# Tuning an antibody against a Methanobacterium EVE domain protein

The starting design was an antibody Fv set against the strands and loops of an EVE domain-containing protein from Methanobacterium. All structures, and all verdicts on whether binding rose, fell or held, were computed rather than measured.

Target: MVNYWLWVAKEDSMNDNDEVGSCQRWDGCDPDTEIGDYVLIYRISPHRDIKYLGEITKDCFLNTSKLPNEEYYCEFKILSNFEDELELKDMKDETELVEWYPLKNKFHKRLFSITEDYWKVLEKLIISKNQSSKDVFLN

Starting design: VH: EVKLVESGPELKKPGETVKISCKASGFASRIYFSNWVKQAPGKGLKWMGWIFSVEGETTYADDFKGRFAFSLETSASTAYLQINNLKNEDTATYFCARDVLRIAGEVYWGQGTTLTVSS VL: DIVMTQAPATLSVTPGDRVSLSCRASQSAEGFVYWYQQKSHESPRLLLKYGDEQASGIPSRFSGSGSGSDFTLTINSVEPEDVGMYYCQNAGNAKKTFGGGTKLEIK

This is the structural model for those sequences.
């Protein structure tokens, strides 16, 4: 079973290593995150868009860096760096996303789970702007 | 029991073209990076670049921009390396290597194809 | 392209020695490095992935450490079958360049 995640990134946190095939570590992923899960990465202001698709490459593990809030590390590889980003405006115009929790709450958390139904809507929107991304999505 | 099987040895003359194949079997994932690696006789490994199974996106190392082309035939599970206008310095063993995302960072290697370019 | 620099170029050791091989990236590899062993006339064999995790079937005497741009492969107790070339590879960036290699040989 593949899980789908949305990660909310600060505007410049990805800039140094964001090419397809790059690997990164994310601190603060869900403990249920597993190898093969997919992630979409939303960038906050000023971008306000979904820019990246990634896949989890290592089982998540506990962040032992001692803050009282225990967080998990995930490792992931970038599969797509969308040339035509899925903008906040595009998501707000989509009637099938009207009740989508992250959008309704203005992406207020760093991490959200995406249901398969909402993932398919996002996939459709992304492919409509980035025809070349069709083969990356596995549903 | 995954494996990569490369095409056999090649003997070529300068100016000719060669196309080396790398056939994969036993892999379940459609999302992978197929790498090509050159090793000249007595030398180290030199990463040439990769082709990504999604849309055939390619990245070449700087030294391999120009005469070198990667391609995929996904229906045959086969990656190709084409080298145009062969030069003596192209004499090497060429390895394919597959980086498969859903297998925890494991990398699988072909047996290598020996290419000899001589006048 | 990222340059991966390995040191030393050659290690001559006695079986049972603990040895360390160095690999340095010219810019950050995000802490992700692969290590390979290559014996004469063979394909490379993956030893360590992502800097510190043993690949399938690799003996525990091989371990890795490091972060950012500096990485170390340690062989805790060298065995005669460990003779060969050792390469690091950038796994953290899109361009997956190799180091120049370290030759391990028995005295």
């Amino acid at each position: 079973m593949v899980n789908y995640w949305l990660w909310v990134a600060k505007e410049d946190s990805m800039n140094d290593n964001d090419e397809v095939g790059s690997c990164q570590r994310w601190d603060g992923c869900d403990p249920d995150t597993e190898i093969g899960d997919y992630v979409l990465i939303y960038r906050i202001s000023p971008h306000r868009d979904i820019k990246y698709l990634g896949e989890i490459t290592k089982d998540c593990f506990l962040n032992t860096s001692k803050l009282p809030n225990e967080e998990y590390y995930c490792e992931f590889k970038i599969l797509s760096n969308f040339e035509d980003e899925l903008e906040l405006k595009d998501m707000k115009d989509e009637t099938e996303l009207v009740e989508w929790y992250p959008l309704k709450n203005k992406f207020h958390k760093r991490l959200f789970s995406i249901t398969e139904d909402y993932w398919k809507v996002l996939e459709k929107l992304i492919i409509s702007k980035n025809q070349s991304s069709k083969d990356v999505f596995l549903n | 029991e995954v494996k990569l099987v490369e095409s056999g040895p090649e003997l070529k003359k300068p100016g000719e073209t060669v196309k080396i194949s790398c056939k994969a079997s036993g892999f379940a994932s459609r999302i992978y990076f197929s790498n090509w690696v050159k090793q000249a006789p007595g030398k180290g490994l030199k990463w040439m670049g990769w082709i990504f199974s999604v849309e055939g996106e390619t990245t070449y190392a700087d030294d391999f921009k120009g005469r070198f082309a990667f391609s995929l035939e996904t229906s045959a599970s086969t990656a190709y390396l084409q080298i145009n206008n062969l030069k003596n310095e192209d004499t090497a063993t060429y390895f394919c290597a597959r980086d498969v995302l859903r297998i925890a960072g494991e990398v699988y290697w072909g047996q290598g194809t020996t290419l000899t370019v001589s006048s | 392209d990222i340059v991966m620099t390995q040191a030393p170029a050659t290690l001559s050791v006695t079986p049972g020695d603990r040895v360390s091989l160095s690999c340095r990236a010219s810019q950050s590899a995000e802490g992700f490095v692969y290590w390979y062993q290559q014996k004469s006339h063979e394909s490379p064999r993956l030893l360590l992935k992502y800097g510190d995790e043993q690949a399938s079937g690799i003996p525990s005497r091989f371990s890795g450490s490091g972060s950012g741009s500096d990485f170390t492969l340690t062989i805790n107790s060298v065995e005669p079958e460990d003779v060969g070339m050792y390469y690091c590879q950038n796994a953290g960036n899109a361009k997956k360049t190799f180091g120049g290699g370290t030759k391990l040989e028995i005295k």

Numbering runs sequentially along each chain. Antibody residues are labelled heavy or light, and unlabelled residues belong to the target.

Heavy Phe33, Trp50 and Phe52 gathered around Val20, while heavy CDR-H3 reached Glu55, Lys77 and Leu79. Light Phe32 lay across Cys23, Gln24, Arg25 and Glu75, and light CDR-L3 followed the stretch from Asn17 to Cys23.

## Trial 1: light E53Q and K96Y

Light Glu53 in CDR-L2 formed a salt bridge with Lys58, and light Lys96 in CDR-L3 hydrogen-bonded to the Gly21 backbone. In predicted binding, these substitutions versus the starting design came out about even, so neither was kept.

Light Gln53 still rested against Lys58, and light Tyr96 preserved the bond to Gly21. Neither charge seemed essential here.

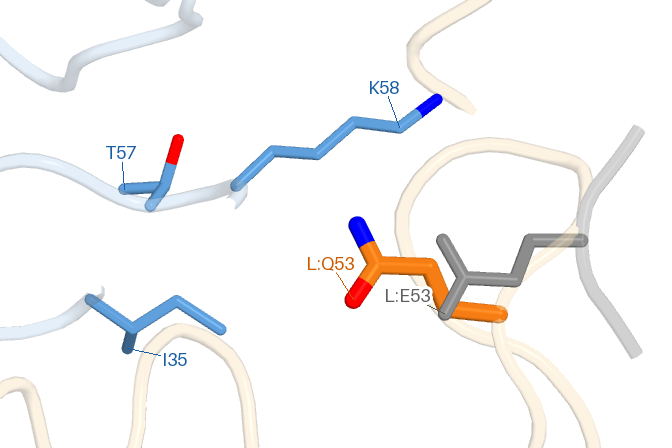
Light E53Q near Thr57 and Lys58, with the old side chain gray, the new one orange and target residues blue. Here and below, any dashes link polar atoms that lie close in one sampled model; the text counts only contacts that most of the models share.

## Trial 2: light E53D and G92Q

Light Glu53 paired with Lys58, while light Gly92 in CDR-L3 used its backbone to hydrogen-bond with Asn17 and the Cys23 backbone. The binder with both substitutions was predicted to roughly match the starting design, which stayed in place.

The shorter light Asp53 kept the salt bridge. Light Gln92 lost Asn17 but held Cys23, suggesting that this position had room for a side chain.

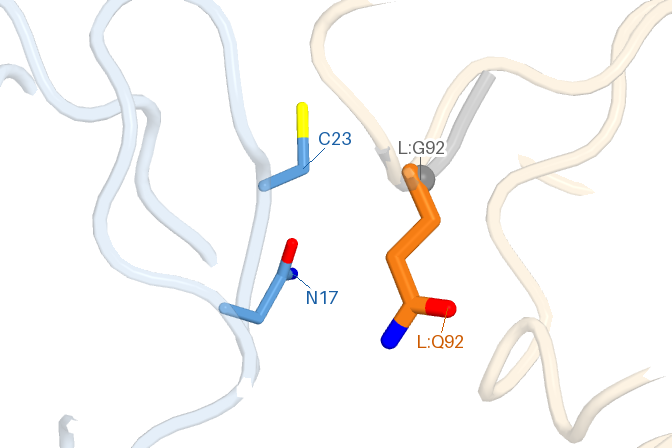
Light G92Q beside Asn17 and Cys23.

## Trial 3: heavy F52Y and light G92Y

Heavy Phe52 in CDR-H2 sat against Val20 and Leu79, and light Gly92 made its backbone bonds to Asn17 and Cys23. Introducing the tyrosines increased predicted affinity, making this the best design so far.

Heavy Tyr52 kept its hydrophobic contacts and added a hydrogen bond to the Leu79 backbone. Light Tyr92 retained its backbone bonds and also leaned on Asn17. Either could have helped, since both extended what was already there.

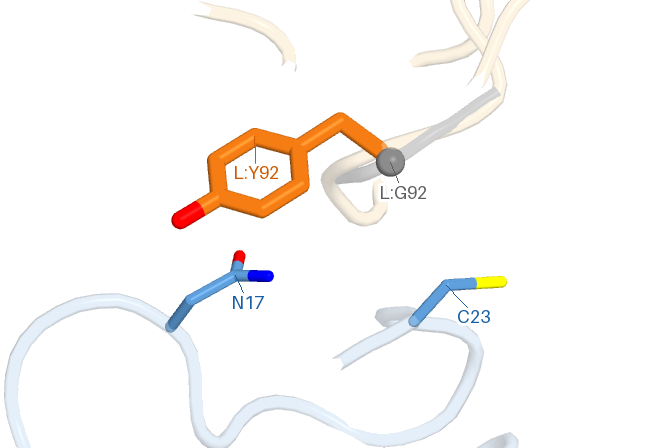
Light G92Y with Asn17 and Cys23.

## Trial 4: heavy R102I and light Y92L

Heavy Arg102 in CDR-H3 now made a backbone hydrogen bond to Glu55, and light Tyr92 engaged Asn17 and Cys23. Against the best design so far, the predicted advantage lay with the existing design, and the pair was dropped.

Heavy Ile102 only grazed Glu55, and light Leu92 touched Asn17 without hydrogen-bonding to it. The lost bonds may explain the decline, though trial 2 had tolerated losing the one to Asn17.

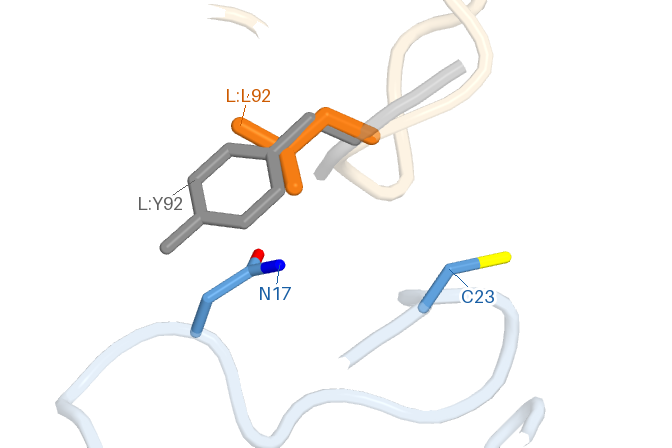
Light Y92L next to Asn17 and Cys23.

## Trial 5: heavy L101E and light F32P

Heavy Leu101 in CDR-H3 rested on Leu79, and light Phe32 in CDR-L1 covered Cys23 through Arg25, plus Glu75. The binder with these substitutions was predicted to fall far short of the best design so far and was discarded.

It could not be placed reliably on the target. Glutamate brought charge to a hydrophobic contact, while proline removed a broad aromatic face and restricted the backbone, so either was a plausible cause.

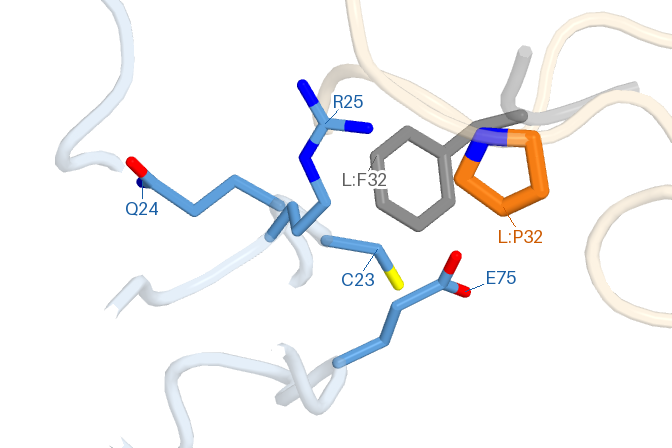
Light F32P with Cys23, Gln24, Arg25 and Glu75.

## Trial 6: heavy F33Y and light F32S

Heavy Phe33 in CDR-H1 lay against Val20 and Gly21, and light Phe32 spanned the patch around Gln24. Introducing this pair sharply decreased predicted affinity, so it was set aside.

No dependable binding geometry emerged. Serine may have been too small to replace the ring, or the added tyrosine hydroxyl may have lacked room.

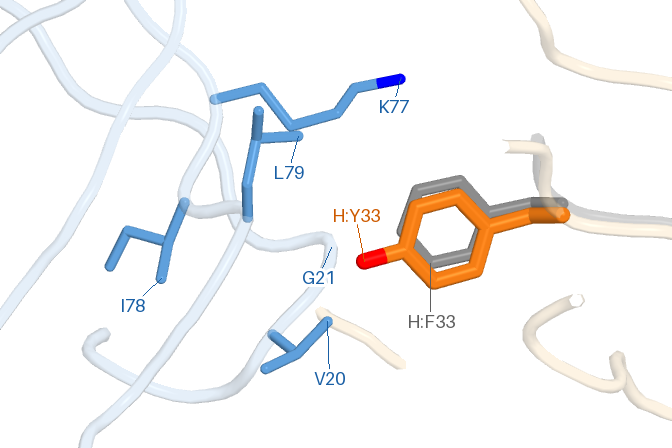
Heavy F33Y near Val20, Gly21 and Lys77, with the variant laid onto the earlier design's pose.

## Trial 7: heavy R30Y, heavy D99H and light F32R

Heavy Arg30 in CDR-H1 brushed Leu138 and Asn139, heavy Asp99 in CDR-H3 formed a salt bridge with Lys77, and light Phe32 covered its usual patch. The modelled comparison went heavily in favor of the best design so far, which was retained.

The variant's placement was uncertain. Histidine removed the negative charge facing Lys77, and arginine put a positive one near Arg25. Every replacement of light Phe32 had now accompanied a large drop, although none was tested alone.

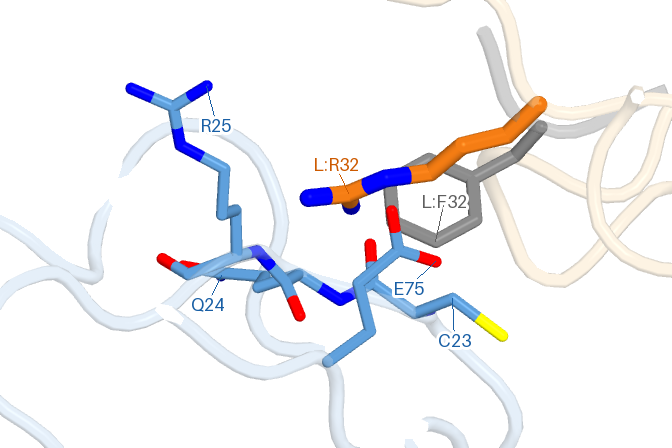
Light F32R with Cys23, Gln24, Arg25 and Glu75.

## Trial 8: heavy R30Y and L101N

Heavy Arg30 lightly touched Leu138 and Asn139, while heavy Leu101 contacted Leu79. The binder with both substitutions was expected to underperform the best design so far and was not carried forward.

Heavy Tyr30 found no lasting partner. Heavy Asn101 left Leu79 and hydrogen-bonded to Glu55, which may have been a poor exchange for hydrophobic contact.

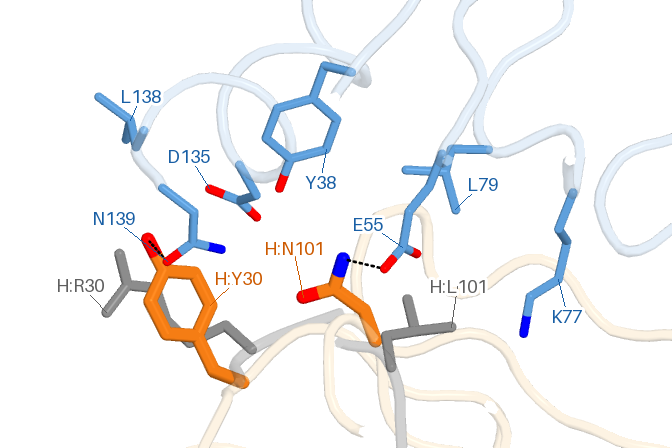
Heavy L101N and R30Y, with target residues including Glu55, Leu79, Leu138 and Asn139.

## Trial 9: heavy F33Y and L101E

Heavy Phe33 met Val20 and Gly21, and heavy Leu101 met Leu79. Introducing these substitutions greatly lowered predicted affinity, and both were rejected.

The complex was again too uncertain to interpret. With light Phe32 intact, the result suggested that at least one of these more polar replacements was harmful without any change there.

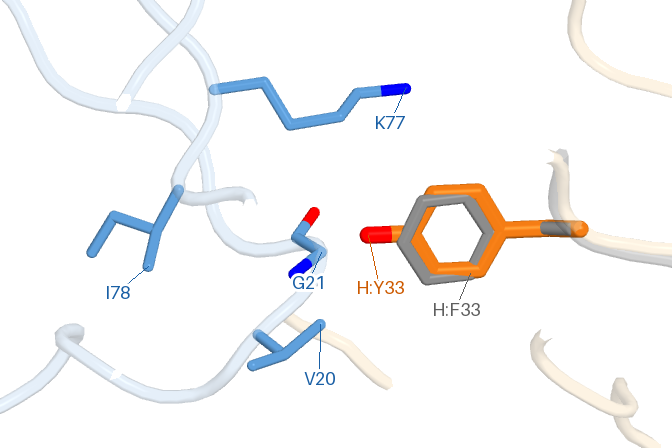
Heavy F33Y near Val20, Gly21, Lys77 and Ile78.

## Trial 10: light N93P and A94R

In CDR-L3, light Asn93 skimmed Asn17, Gly21 and Ser22, and light Ala94 sat against Glu19. Predicted binding strongly favored the best design so far over this pair, which was dropped.

No trustworthy pose was found. Arginine might seem a natural partner for Glu19, but its bulk, or proline's rigidity, could have distorted a loop that bound through its backbone.

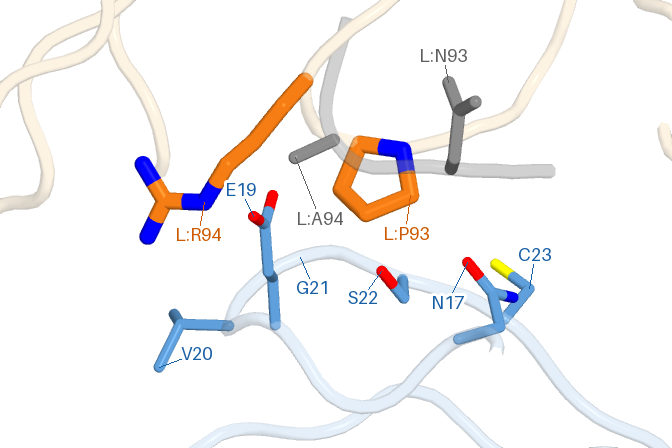
Light N93P and A94R near Asn17, Glu19 and Ser22, with the variant laid onto the earlier design's pose.

## Trial 11: heavy I31V and light Y50H

Heavy Ile31 in CDR-H1 contacted Val136 and Asn139, and light Tyr50 in CDR-L2 rested on Thr57. The binder with these substitutions was predicted to outbind the best design so far and took its place.

Heavy Val31 kept only Asn139, and light His50 made just glancing contact with Thr57 and Glu75. These contacts did not explain the gain.

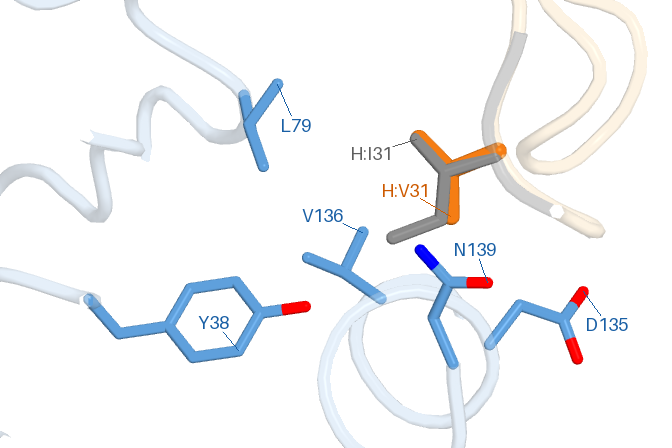
Heavy I31V near Val136 and Asn139.

## Trial 12: heavy R102G, heavy I103P and light E53Q

By now heavy Arg102 only brushed Ile35, Gly36, Glu55 and Asn139, and its CDR-H3 neighbor heavy Ile103 had no consistent contact. Light Glu53 lay against Lys58. Introducing the three substitutions raised predicted affinity, and all were kept.

Heavy Gly102 restored the backbone bond to Glu55, heavy Pro103 settled on Ile35, and light Gln53 stayed against Lys58. Flexible glycine beside rigid proline may have shaped a better-fitting turn, which would also fit the poorer showing of branched isoleucine at heavy 102.

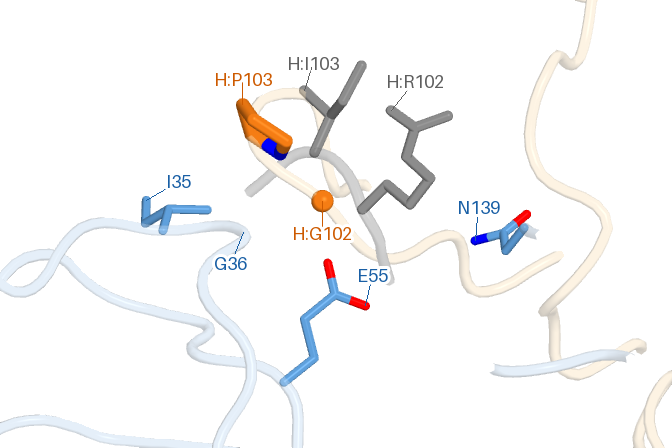
Heavy R102G and I103P near Ile35, Gly36 and Glu55.

## Trial 13: heavy L101V and light H50Y

Heavy Leu101 contacted Lys77 and Leu79, while light His50 grazed Cys23, Thr57 and Glu75. Against the best design so far, the predicted advantage went to the variant, which was carried forward.

Heavy Val101 kept Leu79. The restored light Tyr50 pressed against Cys23, Thr57 and Lys77, hydrogen-bonding to the lysine. Light Gln53 traded Lys58 for a bond to the Thr57 backbone, and light Ala94 gained a backbone bond to Ser22, though the light chain lost contacts with Arg25. The smaller valine may have made room for tyrosine to reach Lys77.

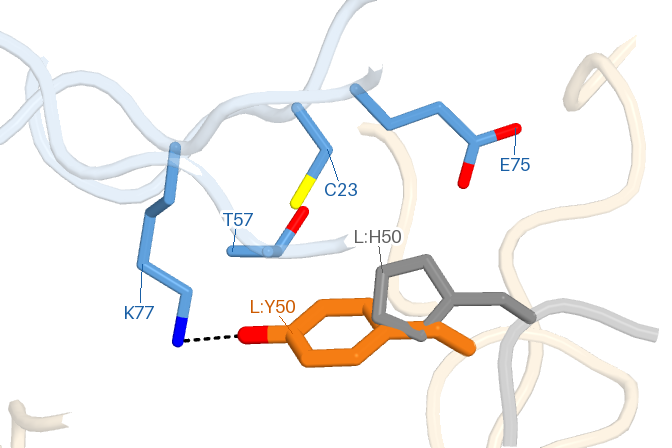
Light H50Y with Cys23, Thr57, Glu75 and Lys77.

## Trial 14: light E30Y and K96Y

Light Glu30 in CDR-L1 had only slight contact with Arg25, and light Lys96 bonded to the Gly21 backbone. The binder with both tyrosines was predicted to bind far more weakly than the best design so far and was discarded.

Its position on the target could not be established. Trial 1 had tolerated light K96Y, casting suspicion on light E30Y, but the surrounding design had changed since then.

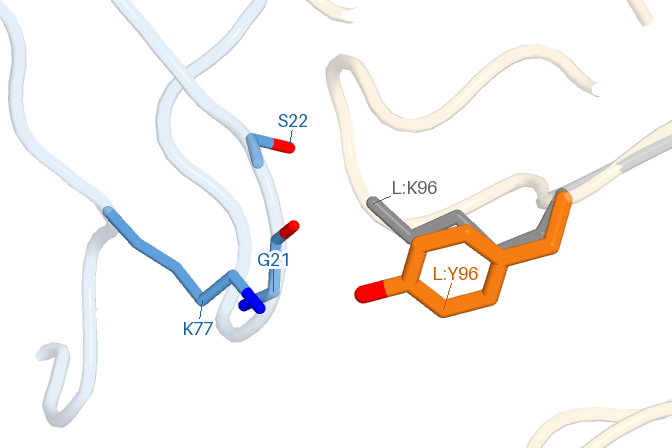
Light K96Y near Gly21, Ser22 and Lys77, with the variant laid onto the earlier design's pose.

## The final design

The overall best came from trial 13, with a confidently modelled interface and far better predicted binding than the start. It carried heavy I31V, F52Y, L101V, R102G and I103P, plus light E53Q and G92Y.

Final design: VH: EVKLVESGPELKKPGETVKISCKASGFASRVYFSNWVKQAPGKGLKWMGWIYSVEGETTYADDFKGRFAFSLETSASTAYLQINNLKNEDTATYFCARDVVGPAGEVYWGQGTTLTVSS VL: DIVMTQAPATLSVTPGDRVSLSCRASQSAEGFVYWYQQKSHESPRLLLKYGDQQASGIPSRFSGSGSGSDFTLTINSVEPEDVGMYYCQNAYNAKKTFGGGTKLEIK

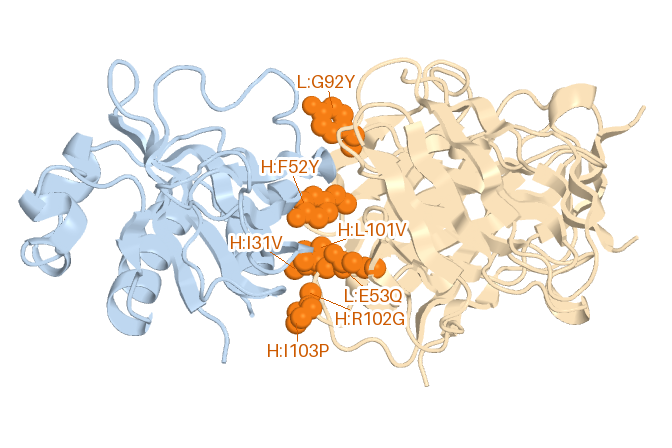
The final complex, with the target pale blue, the binder pale orange and side chains that differ from the start as orange spheres.

## What this target wants

The predictions favored hydrophobic cover for Val20 and Leu79, with phenylalanine at heavy 33, tyrosine at heavy 52 and a compact nonpolar residue at heavy 101. They also favored light Phe32 over Cys23 and Gln24, and heavy Asp99 and light Tyr50 as partners for Lys77.

Backbone fit appeared important too. The preferred design used heavy Gly102 and Pro103 against Glu55 and Ile35, and light Tyr92, Ala94 and Lys96 along the stretch from Asn17 to Cys23. Light 53 did not need a charge.

The predictions argued against replacing light Phe32, putting polar residues at heavy 101 or tyrosine at heavy 33, and pairing proline with arginine at light 93 and 94. Tyrosine at position 30 of either chain also appeared only in variants predicted to be weaker. Because substitutions always came in groups, these preferences remain inferences.